A minibinder against a Myroides RelE/ParE family toxin

The starting design is a 94-residue minibinder that lays its four-stranded sheet against a type II toxin-antitoxin system RelE/ParE family toxin from Myroides. All structures and changes in binding reported here are computed, not measured.

Target: MNYTKNMTYNIVILPSAIHDLDAIFEYYFLISKRILNSFKKEFDKTLKVLKSNPFFQIRYNDIRAISIKKFPYVIFFRVDPYKQMIHIVAVFNTSQNSDKYPV

Starting design: SPLERLRRSLPPEVFEAILEAARVLLEAARRGEDLAEVARSLGGRVEPLEPFEEDGILHAVFAVDYEGDFWVAAIEVFYEEDPPRAEIVAVRRL

Binder strands 1 to 3 cover target Y60, F76 and F92. Strand 4 pairs with the target's C-terminal tail at Y101 and V103, which binder helices 1 and 2 also touch. Binder E47, E76 and R92 form salt bridges with target R59, K100 and D20, respectively. Each mutant is built on the current lead, initially this design, and compared with it.

1. The predicted affinity of the P48V, F52A, F70R, L94I mutant comes out behind the starting design. It has no reliable pose, so its contacts are unknown. Binder F70 in strand 3 lies against target R59, Y60, I63 and F76, a largely nonpolar patch where a positive charge may be unwelcome.

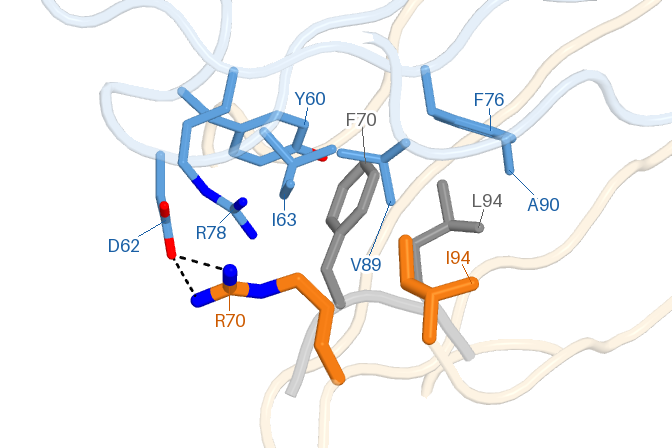
F70R and L94I near target Y60, I63 and F76, with old side chains gray, new ones orange and target residues blue. Throughout, dashed lines are the polar contacts of just the one model drawn; a bond that most other predictions lack is treated as absent in the text.

2. D69T, V89N, R92L is worth a look, because it impairs predicted binding. No convincing pose emerges. Leucine cannot replace the salt bridge from binder R92 to target D20, a plausible cost, though V89N also alters a strand 4 contact with target K100.

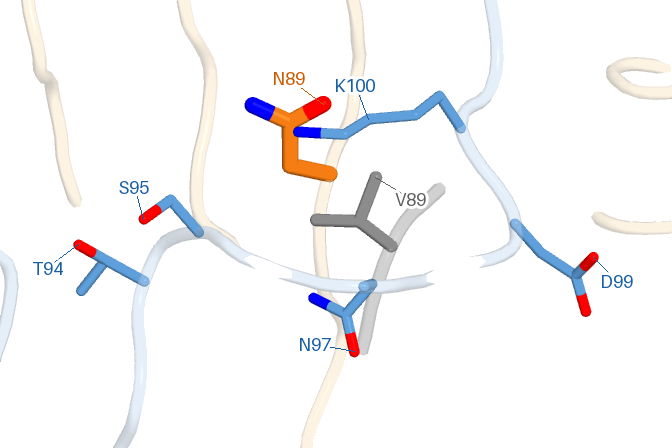
V89N near target T94, S95, N97 and K100.

3. I'd call P48L, A74S, E87L, V89A a predicted winner for binding, and it becomes the current lead. Binder S74 in strand 3 keeps alanine's packing on target F92 and T94 and adds a hydrogen bond to the T94 backbone. In strand 4, L87 reaches target Y101 as well as K100 and P102, while A89 trades a backbone hydrogen bond with target N97 for one with Q96. The new hydroxyl and extra nonpolar contact may both help, but neither is tested alone.

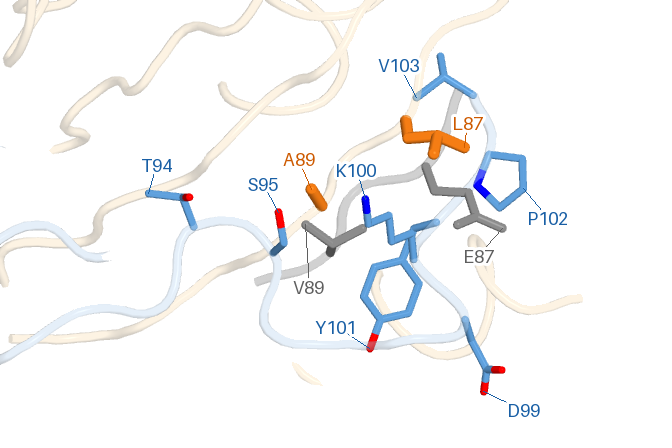
V89A and E87L beside target K100, Y101 and P102.

4. The L48V, L49I mutant shows essentially unchanged predicted binding and is not kept. In strand 1, binder position 48 loses a faint contact with target I58, and position 49 only grazes target A65 either way. Such marginal contacts probably leave little for these conservative swaps to change.

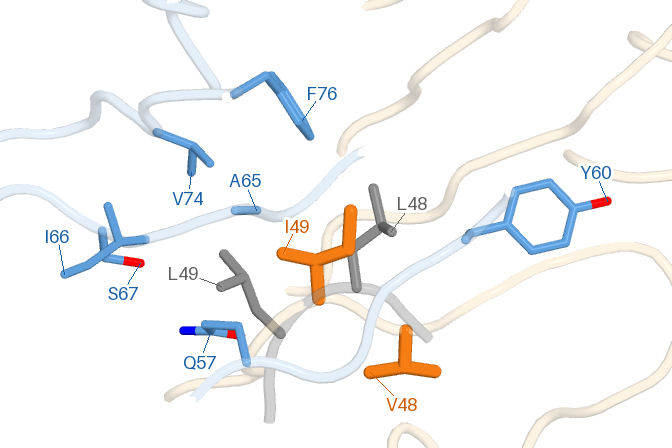
L49I and L48V near target A65, S67 and V74.

5. Set against the current lead, P2Q, V72F, R92N comes out far behind in predicted affinity. Its placement is uncertain. Binder V72 in strand 3 already meets target F76 and F92, so a ring may crowd them, and asparagine at 92 lacks the charge to pair with target D20.

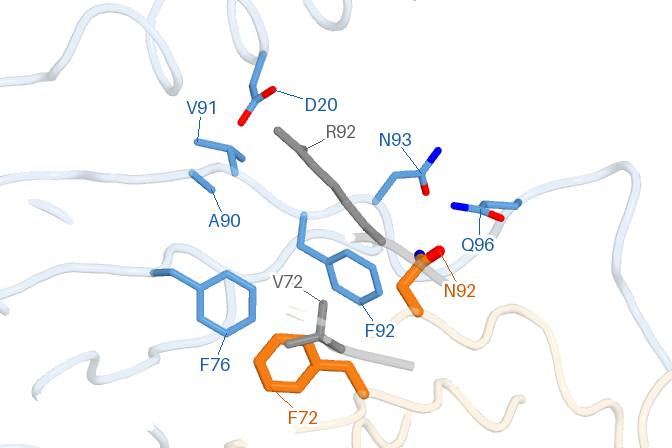
R92N and V72F near target D20, F76 and F92.

6. V46I, S74A, E76V, L94T is worth noting, because it severely impairs predicted binding. No pose can be trusted, but the substitutions remove binder S74's hydroxyl, E76's salt bridge to target K100 and the leucine covering target I63 and F76. The starting design docks with alanine at 74, so that reversal alone seems an unlikely explanation.

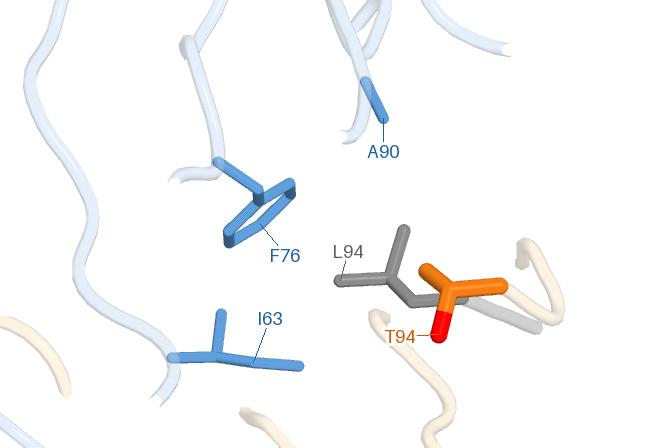
L94T near target I63 and F76, with the mutant laid onto the earlier design's pose.

7. I'd call P2E, V72I, R92K a loser for predicted binding. Binder E2 still touches target Y101, I72 still meets target F76 and F92, and K92 keeps the salt bridge to target D20. Binder A63 loses target Y60, but otherwise the contacts do little to explain the decline.

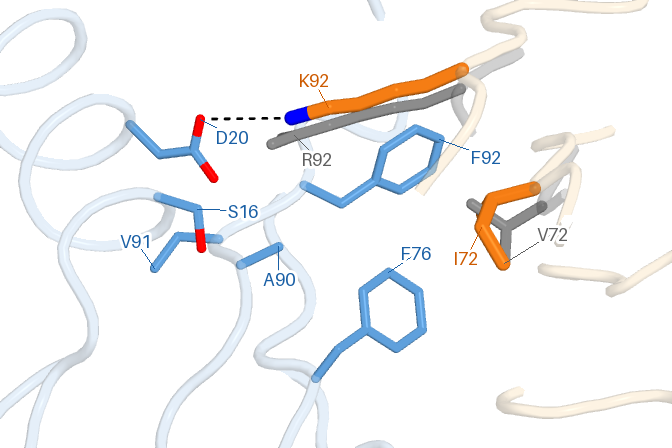
R92K and V72I near target D20, F76 and F92.

8. The E47L, F52E, F70V mutant shows improved predicted binding and takes over as the current lead. Binder E47 in strand 1 has no lasting contact in the previous lead, whereas leucine nestles against target R59, Y60, A65 and F76. The smaller V70 keeps target I63 but gives up Y60, and position 52 stays out of contact. Covering this largely nonpolar patch with leucine is the likeliest gain, perhaps helped by room freed at 70.

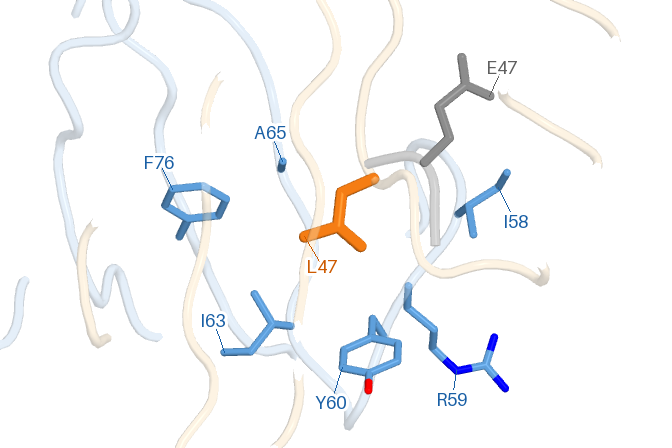
E47L among target R59, Y60, A65 and F76.

9. The computed affinity of L6E, I88V, A89L falls behind the current lead's. Binder position 6 in helix 1 loses target Y101, and V88 keeps its backbone pairing but no longer packs against target Y101 or V103. L89 adds target T94 and S95, apparently too little to offset the weaker nonpolar cover of the tail.

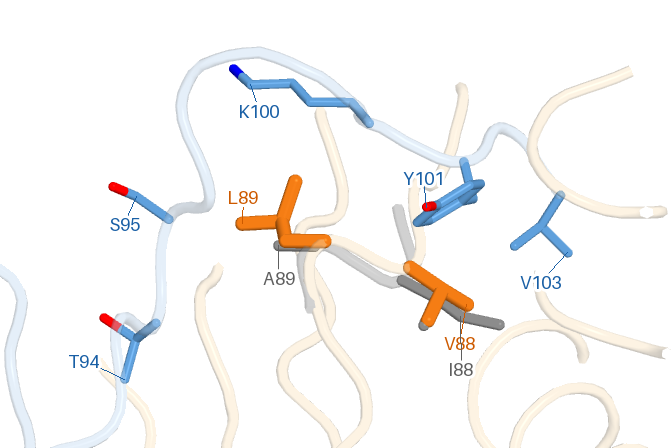
A89L and I88V near target T94, S95, Y101 and V103.

10. L48Q, S74W, L94Y deserves a look, because it sharply impairs predicted binding. The complex has no dependable pose. Binder S74 sits against target F92 and T94, where tryptophan probably cannot fit, though the other substitutions also alter contacts, with target V74 at position 48 and target I63 and F76 at 94.

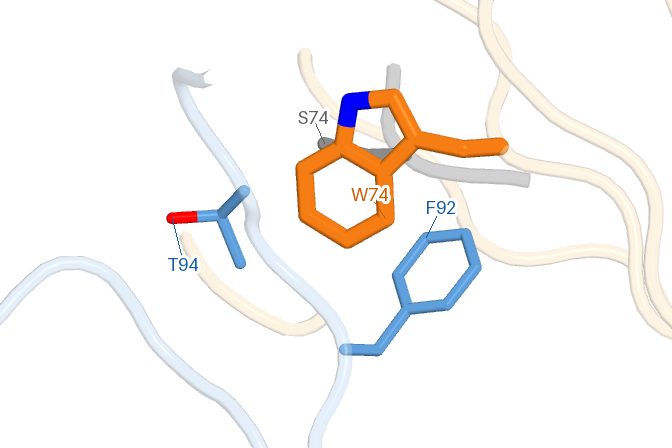
S74W beside target F92 and T94.

11. I'd count L48F, A63Y as a predicted loss for binding. Binder Y63 in strand 2 adds target F76 to its Y60 contact, but F48 leaves target S67 and V74 and only brushes I58. Binder L47 loses target F76, and E50 loses its hydrogen bond to target S67, suggesting that the rings displace useful neighbors.

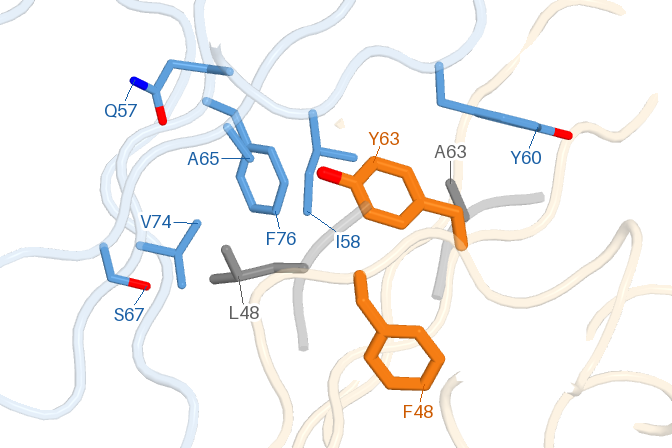
A63Y and L48F near target Y60, S67, V74 and F76.

12. The A22G, L26Q, D65L mutant shows reduced binding in the prediction. In helix 2, G22 nearly loses target V103 while Q26 gains it. In strand 2, L65 keeps its contacts with target Y60 but cannot make aspartate's hydrogen bond to target N61. That loss may matter, as may binder L47 slipping off target Y60 and F76.

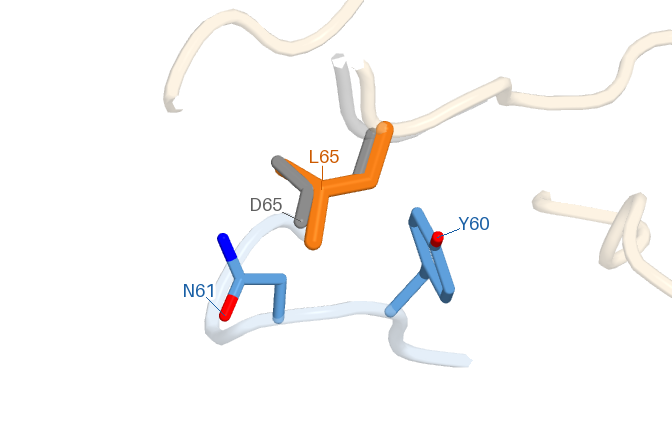
D65L beside target Y60 and N61.

13. Against the current lead, L19A, V61W comes out behind in modelled affinity. Shortening binder L19 in helix 2 removes its contact with target V103. W61 in strand 2 spreads from target F76 to V74, F92 and T94, while binder S74 loses target F92 and its hydrogen bond to T94. The large ring seems to gain contacts at serine's expense.

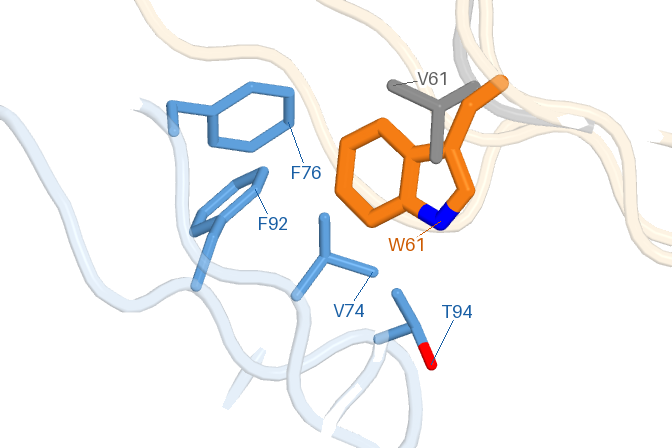
V61W among target V74, F76, F92 and T94.

14. L58Y, A86S is worth a look, because it greatly improves predicted binding, and it becomes the current lead. Binder position 58 in strand 2 has no lasting target contact before or after, and S86 in strand 4 keeps alanine's backbone hydrogen bond to target V103. The contacts do not explain the gain.

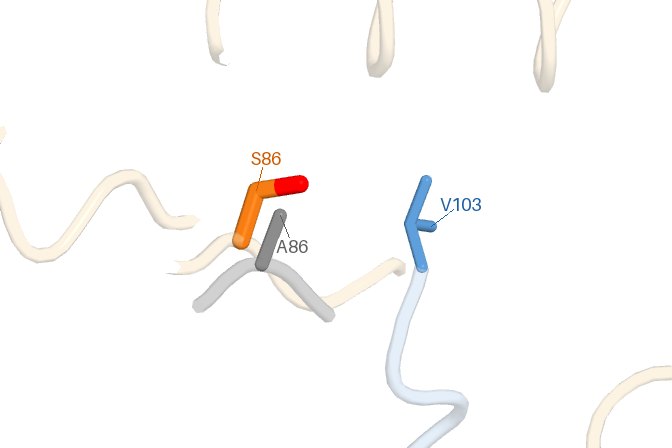
A86S beside target V103.

15. I'd call E50I, D65Y, E76N, V91I a heavy loser for predicted binding. Its pose is unresolved. The first three substitutions replace binder carboxylates that hydrogen-bond to target S67 and N61 and form a salt bridge with target K100, so losing these polar anchors together is a plausible cause.

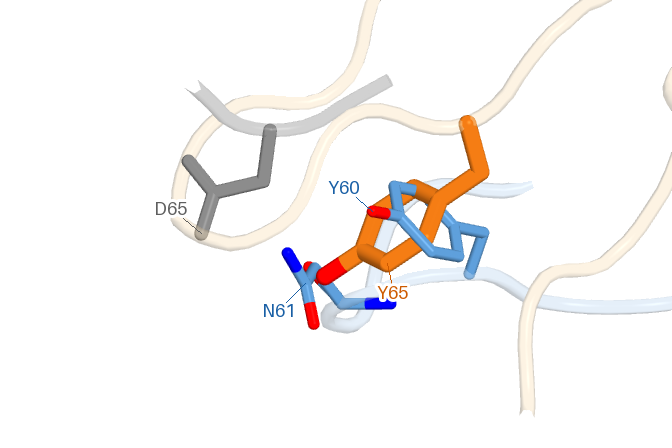
D65Y near target Y60 and N61, with the mutant laid onto the earlier design's pose.

16. The L6R, E50Q, I88L, A90M mutant shows greatly reduced predicted binding. Binder R6 still touches target Y101, but L88 no longer packs against it. M90 keeps target F92 while exchanging T94 for Q96, and Q50 shifts its hydrogen bond from target S67 to the F71 backbone. A poorer fit along strand 4 may be responsible.

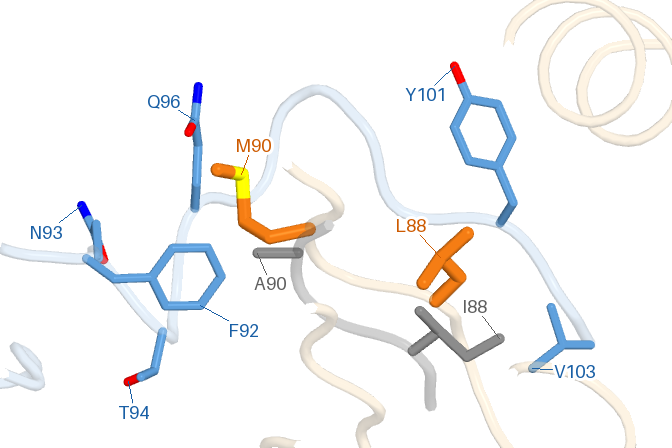
I88L and A90M near target F92, Q96, Y101 and V103.

17. The predicted affinity of A63I, I88V, A89H comes out far behind the current lead's. Binder I63 gains target F76 as L47 loses target Y60 and F76, echoing the result with tyrosine at 63. V88 again gives up packing on target Y101 and V103, and H89 turns toward target S95 and Q96. Crowding at 63 and a shorter side chain at 88 may both contribute.

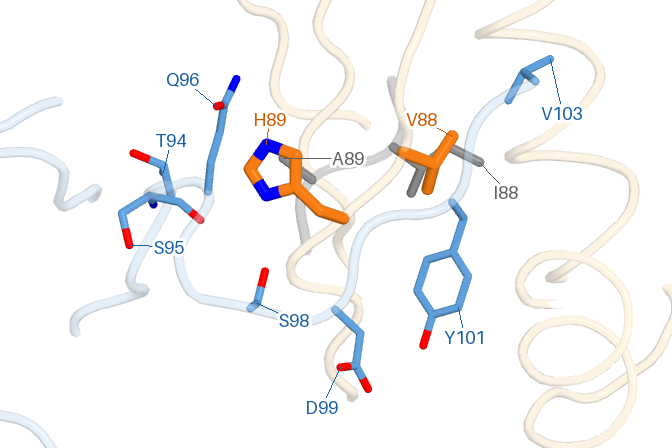
A89H and I88V near target S95, Q96, Y101 and V103.

The best design overall is mutant 14, which carries E47L, P48L, F52E, L58Y, F70V, A74S, A86S, E87L and V89A. It is predicted to bind far better than the starting design, with a confidently modelled interface.

Final design: SPLERLRRSLPPEVFEAILEAARVLLEAARRGEDLAEVARSLGGRVLLLEPEEEDGIYHAVFAVDYEGDVWVASIEVFYEEDPPRSLIAAVRRL

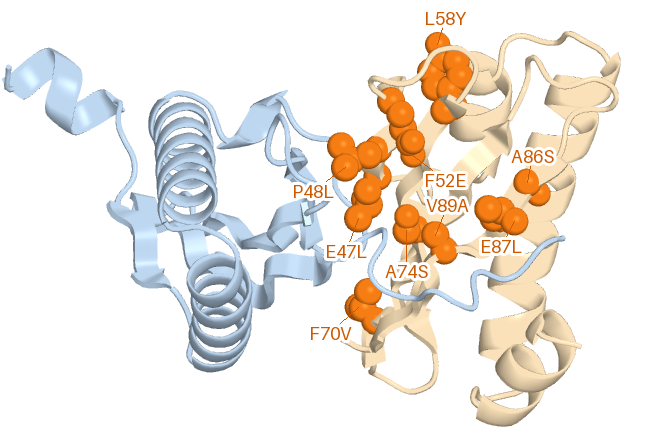
The final complex, with the target pale blue, the binder pale orange and side chains that differ from the start as orange spheres.

What this target wants from a binder is inferred here from substitutions made in groups. The predictions favor aliphatic side chains at binder 47, 48, 72 and 94 over the surface formed by target Y60, I63, A65, V74, F76 and F92, with small residues at 63 and 90 and serine at 74 to reach the target T94 backbone. Along the target's Y101 to V103 tail, they favor strand 4 backbone pairing, isoleucine at 88 and leucines at 6, 19 and 87. They also favor keeping binder E50, D65, E76 and R92 for target S67, N61, K100 and D20, respectively. Y58 and S86 are worth retaining together, although their benefit is unexplained. The predictions disfavor mutants that remove these polar partners, thin the packing on the tail or add bulk at 61, 63, 72 or 74.